# Nanobody variants against a putative pterin-4-alpha-carbinolamine dehydratase

The target is a putative pterin-4-alpha-carbinolamine dehydratase from Actinomycetes, possibly a single domain of it.

Target sequence: MPAGWTESERPSLLHRRFEFDDYDETRRFLAFLESLSKELGLYPDLSFARTHVRVTVHGPDGGAVGAEEREFAARAGAFSSKEVV

Starting nanobody, numbered sequentially: QVQLVESGGGLVQPGGSLRLSCAASGFGLVIINMGWYRQAPGKQRELVARFDNLGPTVYADSVKGRFTISGDNAKNTVYLQMNSLKPEDTAVYYCNAQAKRLENLGEEYDYWGQGTQVTVSS

This is the structural model for those sequences.
């Protein structure tokens, strides 16, 4: 289970709210998700504001969340780079 | 397959209140803003209120002080609280969303709900 995510079973999905310091960082995250989605072939639903993005990753065709969805979640979570130490 | 689902319409007496809801869903959907438009018989569709994630909230002059738009970013949902309703508010109310898709953030799309009837009469 990727850290920071909430998993639901009915429907099967992963959900996480990402917080950012400013709009520039939020925009960079959206661009990162575009690239990640193209790489993995997974297209979650998003909502965003100036300093946050909510990401919902569904299982395929309404099915169960599997390894590919969990990889997306883990890599999305790594974006903050934990503030690049 | 983007869907906008409206609810909350109905019949109400003058001076009454209704709360409309609209939830957007779809794979790869990135909501930029959402709003409510209305169309009365024989009239053009007009903006009622628009909730922008990045900009100011906008209201039509005819509803200022009576209607309040708000958003629930956790659910890709927008609400319209309609108070002090008048017969002139009778219309079909449509939800609209401007959105991008993760397949190409360079493109924007407009999506519309099916509409919900609001009728204000004695």
């Amino acid at each position: 289970m990727p850290a920071g995510w909430t998993e639901s079973e009915r429907p099967s999905l992963l959900h996480r709210r990402f917080e950012f310091d400013d709009y520039d960082e939020t925009r960079r995250f959206l661009a990162f998700l575009e690239s990640l989605s193209k790489e993995l072939g997974l297209y979650p639903d998003l909502s965003f504001a100036r300093t946050h993005v909510r990401v919902t990753v569904h299982g395929p065709d309404g099915g169960a969340v599997g390894a590919e969805e969990r990889e997306f979640a883990a890599r999305a979570g790594a974006f903050s780079s934990k503030e690049v130490v | 397959q983007v869907q906008l689902v409206e609810s909350g319409g109905g019949l109400v007496q003058p001076g009454g209140s209704l709360r409309l809801s609209c939830a957007a869903s779809g794979f790869g959907l990135v909501i930029i803003n959402m709003g409510w438009y209305r169309q009365a018989p024989g009239k053009q569709r007009e903006l009622v209120a628009r909730f922008d994630n990045l900009g100011p909230t906008v209201y039509a002059d005819s509803v200022k002080g009576r209607f309040t738009i708000s958003g629930d970013n956790a659910k890709n949902t927008v609400y319209l609280q309609m108070n002090s309703l008048k017969p002139e508010d009778t219309a079909v109310y449509y939800c609209n969303a401007q959105a991008k898709r993760l397949e190409n953030l360079g493109e924007e799309y407009d999506y519309w709900g099916q509409g919900t009837q609001v009728t204000v009469s004695s």

All structures and binding effects described here are computed predictions, not measurements.

## K100E

Q: The starting binder has no reliably modelled placement, so no contacts can be assigned to it. What does reversing the charge of its CDR3 residue K100 do?

A: K100E is predicted to be harmful. The placement stays uncertain, so contacts offer no explanation. The start remains the running best.

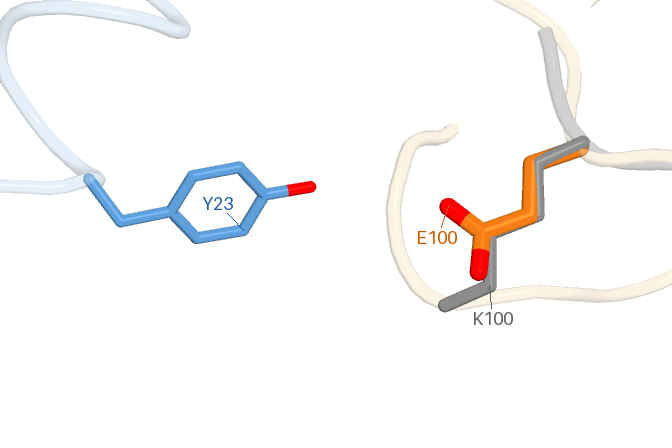
K100E near target Y23, with the old binder overlaid on the new pose; close-ups show old side chains gray, new ones orange and target residues blue. Only one of the repeated predictions is pictured each time, with dashes for its possible hydrogen bonds; the description keeps to bonds found in a majority of the models.

## L105F

Q: Binder L105, also in CDR3, has no known partner. How does an aromatic ring fare there?

A: The swap is predicted to be harmful and is dropped. F105 has no dependable contacts to interpret.

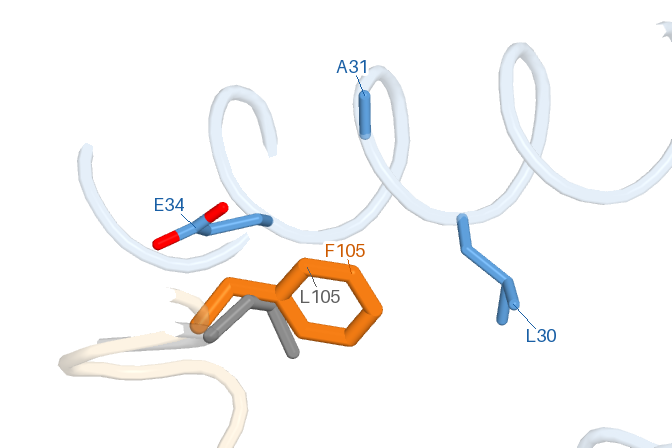
L105F with target L30, A31 and E34.

## F27Y, G28P and L105F

Q: What if L105F comes with a hydroxyl at binder F27 and a rigid proline at G28, two CDR1 positions without assigned contacts?

A: Together they are predicted to be harmful and are discarded. The pose is unresolved, and no single swap can be blamed.

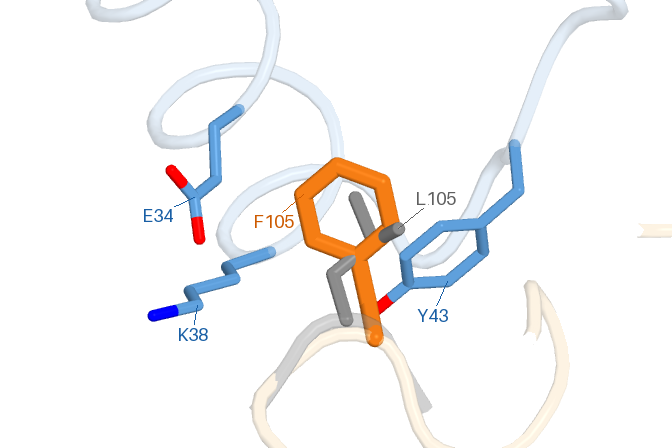
L105F with target E34, K38 and Y43, the old binder overlaid on the new pose.

## I32V

Q: Binder I32 in CDR1 has no established contacts. Does removing one carbon matter?

A: I32V is predicted to be harmless, with about no change either way. The placement is still unclear, and the start is kept.

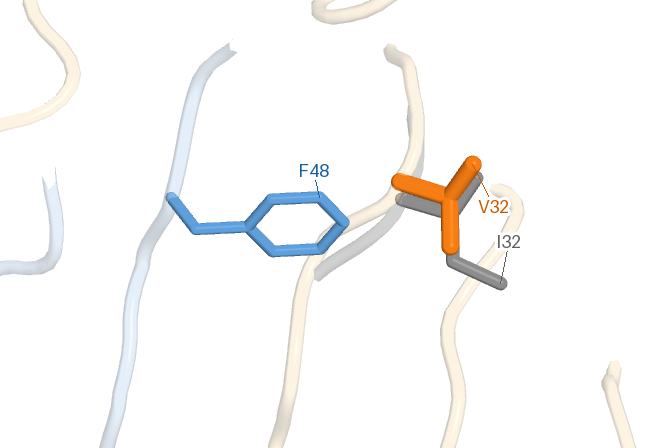
I32V beside target F48.

## L105R

Q: How does a long, positive arginine compare with the still unplaced binder L105?

A: The prediction is harmful, so leucine stays. No trustworthy pose emerges to show why.

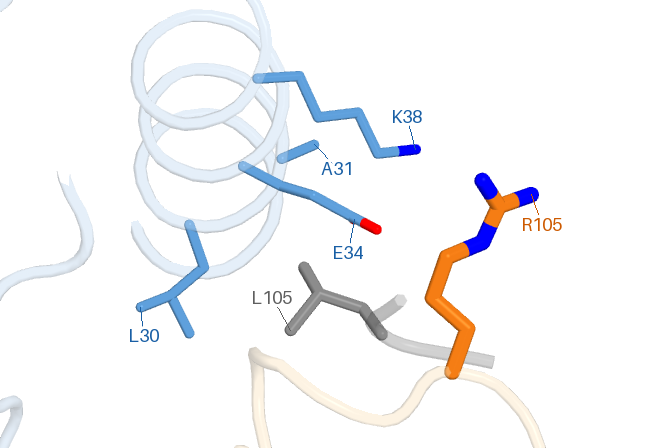
L105R with target L30, A31, E34 and K38.

## L105I

Q: Isoleucine matches binder L105 in size but branches nearer the backbone. What follows from exchanging them?

A: This is also predicted to be harmful and is set aside. Shape may matter here, though the uncertain pose cannot confirm it.

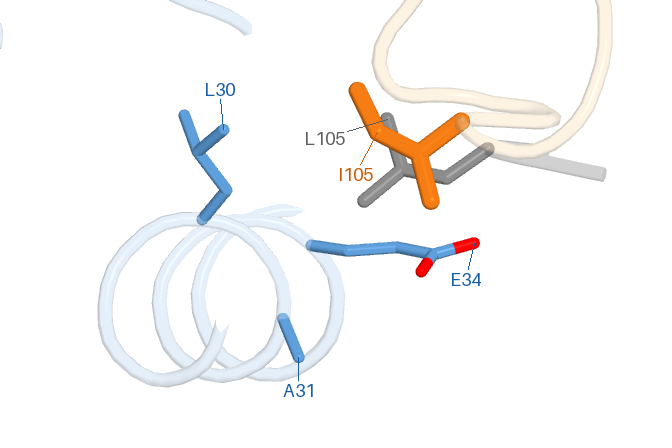
L105I with target L30, A31 and E34.

## F27R, I32G and K100E

Q: This variant alters three binder residues without known contacts, adding a positive charge at 27, removing the side chain at 32 and making 100 negative. What results?

A: The combination is predicted to be very helpful and becomes the running best, now with a defined pose. Binder R27 lies against target Y43 and H58 and forms a salt bridge with target D45. Binder E100 pairs with the target's own R27, a helix residue, while binder G32 makes no consistent contact.

Complementary charges plausibly fix the orientation, but no swap earns the credit individually. K100E alone was unfavorable, so its value seems to depend on the accompanying changes.

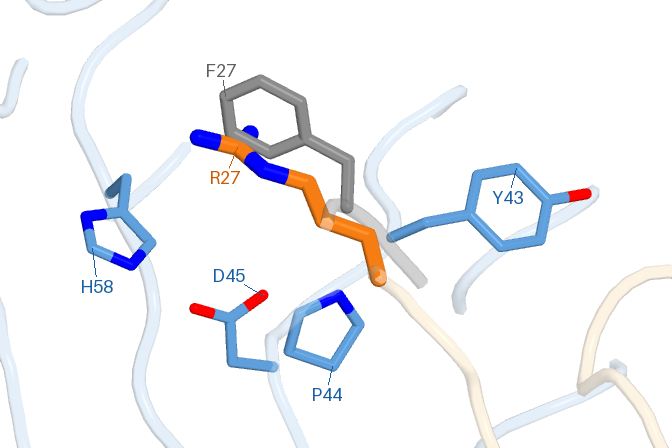
F27R with target Y43, P44, D45 and H58.

## R27F, V30I and E103D

Q: Binder R27 engages target Y43, D45 and H58, binder V30 rests on target F48, and binder E103 rests on target Y43. What happens when the first reverts, the second grows and the third shortens?

A: The set is predicted to be very harmful and is rejected. The pose becomes unreliable. Phenylalanine cannot form the salt bridge to target D45, a likely cost, although the other swaps may contribute.

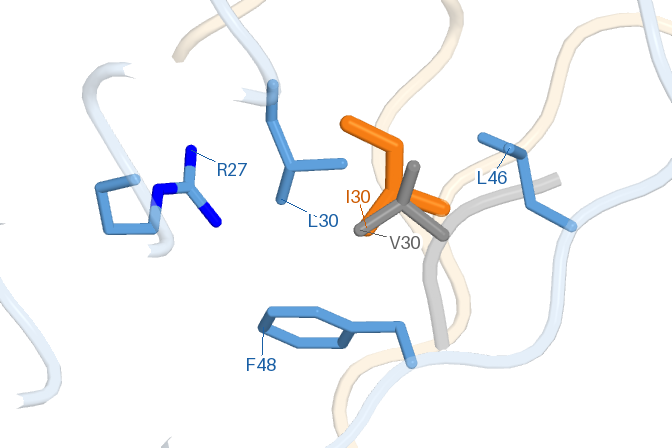
V30I overlaid on the earlier pose, with target R27, L30, L46 and F48.

## D52S

Q: Binder D52 in CDR2 has no persistent contact with the target. What does a small, neutral serine do there?

A: D52S is predicted to be helpful and joins the running best. Serine has no regular partner either, so contacts do not explain the gain. An effect on loop shape or overall charge is possible.

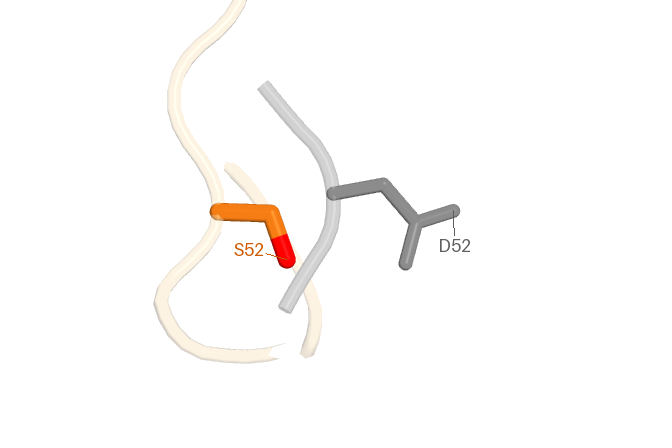
D52S, with no target residue near enough to draw.

## G26D, R27K and G28A

Q: Binder G26 grazes target D45, binder R27 pairs with that aspartate and meets target Y43 and H58, and binder G28 hydrogen-bonds to target P44, backbone to backbone. How does changing all three fare?

A: The variant is predicted to be very harmful and is abandoned. Its placement is uncertain. The new aspartate might repel target D45, lysine lacks arginine's flat, stackable tip, and alanine could strain the backbone. These possibilities cannot be separated.

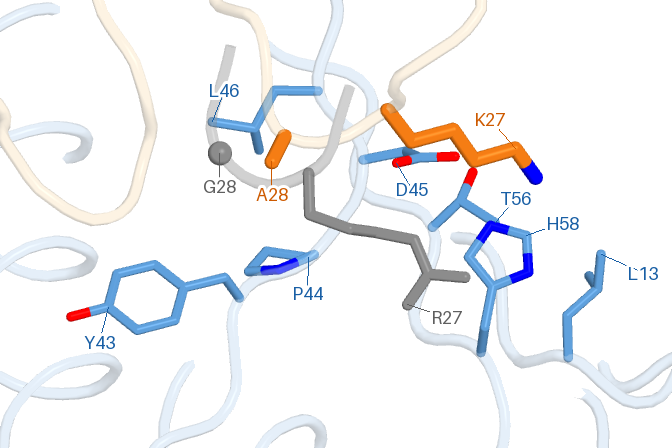
R27K and G28A overlaid on the earlier pose, with target L13, Y43, P44, D45, L46, T56 and H58.

## L102K

Q: Binder L102 in CDR3 nestles among target L33, E34, Y43, P44 and L46. What does lysine do in its place?

A: This swap is predicted to be very harmful, and leucine is retained. No dependable pose remains. Burying a charge in this mostly hydrophobic pocket probably costs more than the nearby target E34 can repay.

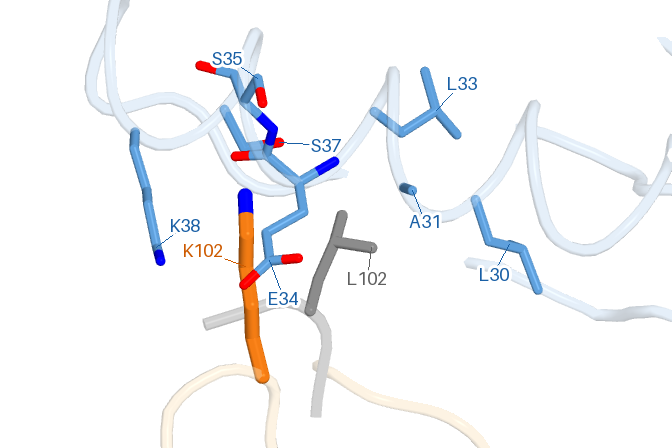
L102K overlaid on the earlier pose, with target L30, A31, L33, E34, S35, S37 and K38.

## G28D, G32I and N104Y

Q: Binder G28 bonds to the backbone of target P44, while binder G32 and N104 only brush target F48 and E34, respectively. What if all three get larger?

A: The predicted effect is very harmful, leaving the running best unchanged. The binder loses its defined placement. Every variant replacing G28 has fared poorly, which hints that glycine's flexibility matters, but each carried other swaps.

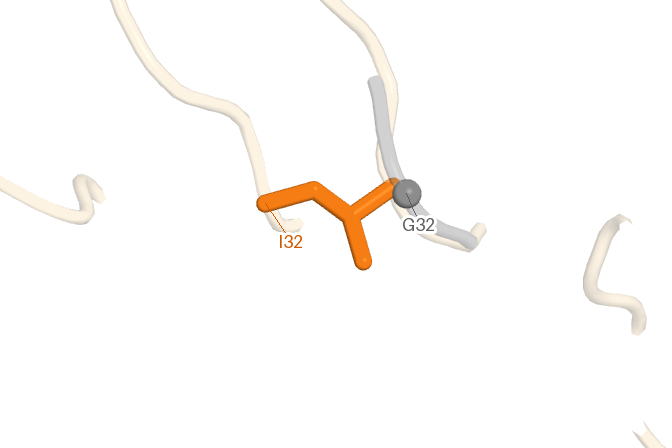
G32I overlaid on the earlier pose, with no target residue near enough to draw.

## L105V

Q: Binder L105 now lies along a target helix, touching L30, A31 and E34. How does the shorter valine compare?

A: L105V is predicted to be very harmful and is not kept. Valine reaches only target E34. Elsewhere, binder A74 loses contact with target R54, and binder L102 with target E34. Leucine's length and branching probably fit this helix surface, consistent with the earlier results for phenylalanine, arginine and isoleucine.

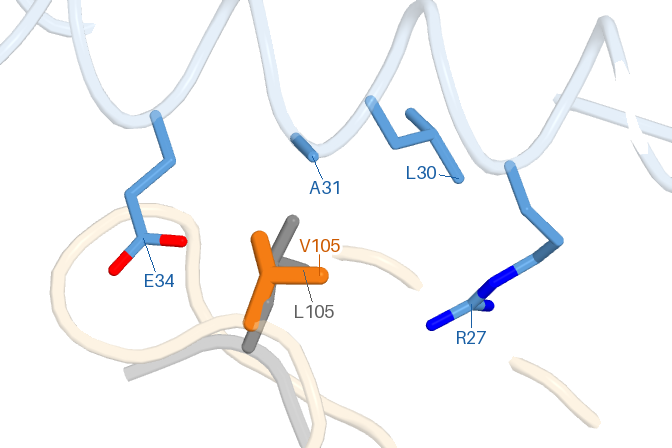
L105V with target R27, L30, A31 and E34.

## V30K

Q: Binder V30 in CDR1 sits against the ring of target F48. What is the effect of lysine here?

A: It is predicted to be very harmful, so valine stays. The model no longer places the binder reliably. A long, charged side chain probably suits this nonpolar spot poorly, and target R27 may repel it.

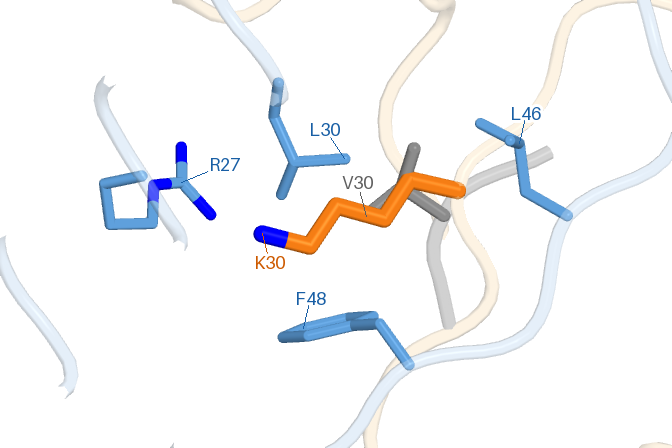
V30K overlaid on the earlier pose, with target R27, L30, L46 and F48.

## E100Y

Q: Binder E100 forms a salt bridge with target R27. How does tyrosine fare instead?

A: The swap is predicted to be very harmful and is dropped. The pose turns uncertain. Neutral, bulky tyrosine cannot reproduce the charge pair, suggesting that glutamate matters once the rest of this interface is in place.

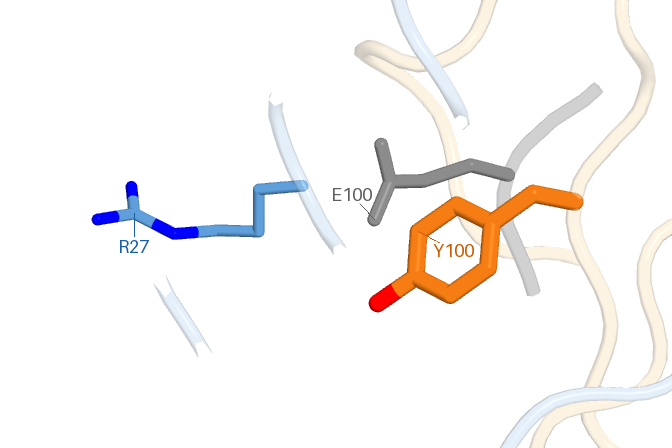
E100Y with target R27.

## L54F

Q: Binder L54 in CDR2 touches target Y23, F48 and R50, and its backbone hydrogen-bonds to R50. What does phenylalanine do here?

A: L54F is predicted to be helpful and enters the running best. The ring keeps all three neighbors and adds target A49, although the hydrogen bond no longer appears. A broader, flat side chain probably covers this aromatic patch more fully.

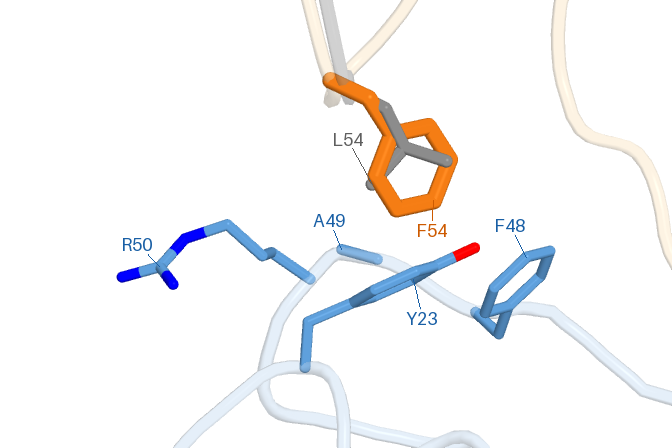
L54F with target Y23, F48, A49 and R50.

## L29F

Q: Binder L29 in CDR1 makes only glancing contact with target L46. What does the same leucine-to-phenylalanine swap do there?

A: It is predicted to be very harmful and is left out. F29 still only skims target L46. Binder V30 gains contact with target L30, but binder R27 loses its salt bridge to target D45, and binder L105 loses its backbone hydrogen bond to target E34. The ring may reshape CDR1 and shift the whole binder.

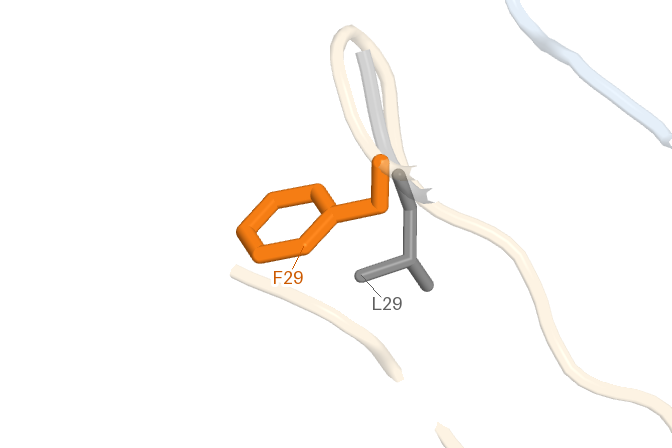
L29F, with no target residue near enough to draw.

## The final design

The overall best carries F27R, I32G, D52S, L54F and K100E. It is predicted to bind far better than the start, with a confidently modelled interface.

Final sequence: QVQLVESGGGLVQPGGSLRLSCAASGRGLVIGNMGWYRQAPGKQRELVARFSNFGPTVYADSVKGRFTISGDNAKNTVYLQMNSLKPEDTAVYYCNAQAERLENLGEEYDYWGQGTQVTVSS

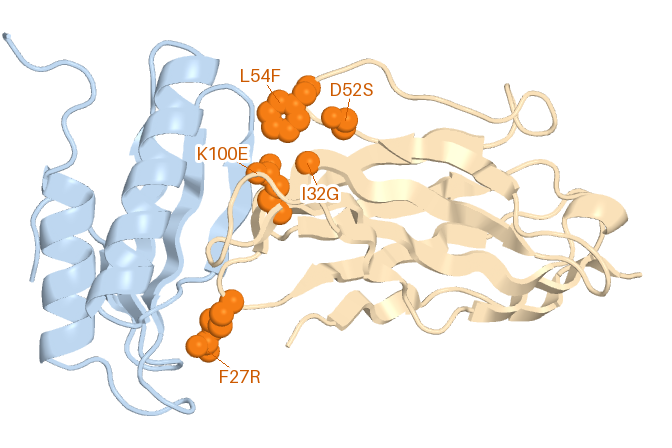
The final complex, with the target pale blue, the binder pale orange and side chains that differ from the start as orange spheres.

## What this target wants

The predictions favor two charge pairs: arginine at binder 27 for target D45, and glutamate at binder 100 for target R27. They also favor well-fitted nonpolar side chains. Binder L102 fills the pocket around target L33, Y43 and L46, binder L105 lies along the helix at target L30, A31 and E34, binder V30 meets target F48, and binder F54 covers target Y23 and F48 through R50.

Hydrogen bonds complete the modelled interface. The backbones of binder G28, E103 and L105 bond to target P44, K38 and E34, respectively. In the binder's framework, untested here, N73 bonds to target S47, F48, H52 and R54, and N76 to target L46. Serine is favored over aspartate at binder 52, for unclear reasons.

On the binder, the predictions argue against lysine at 30 or 102, phenylalanine at 29, replacing L105, and giving up either salt bridge. More tentatively, they favor keeping glycine at 28 and 32.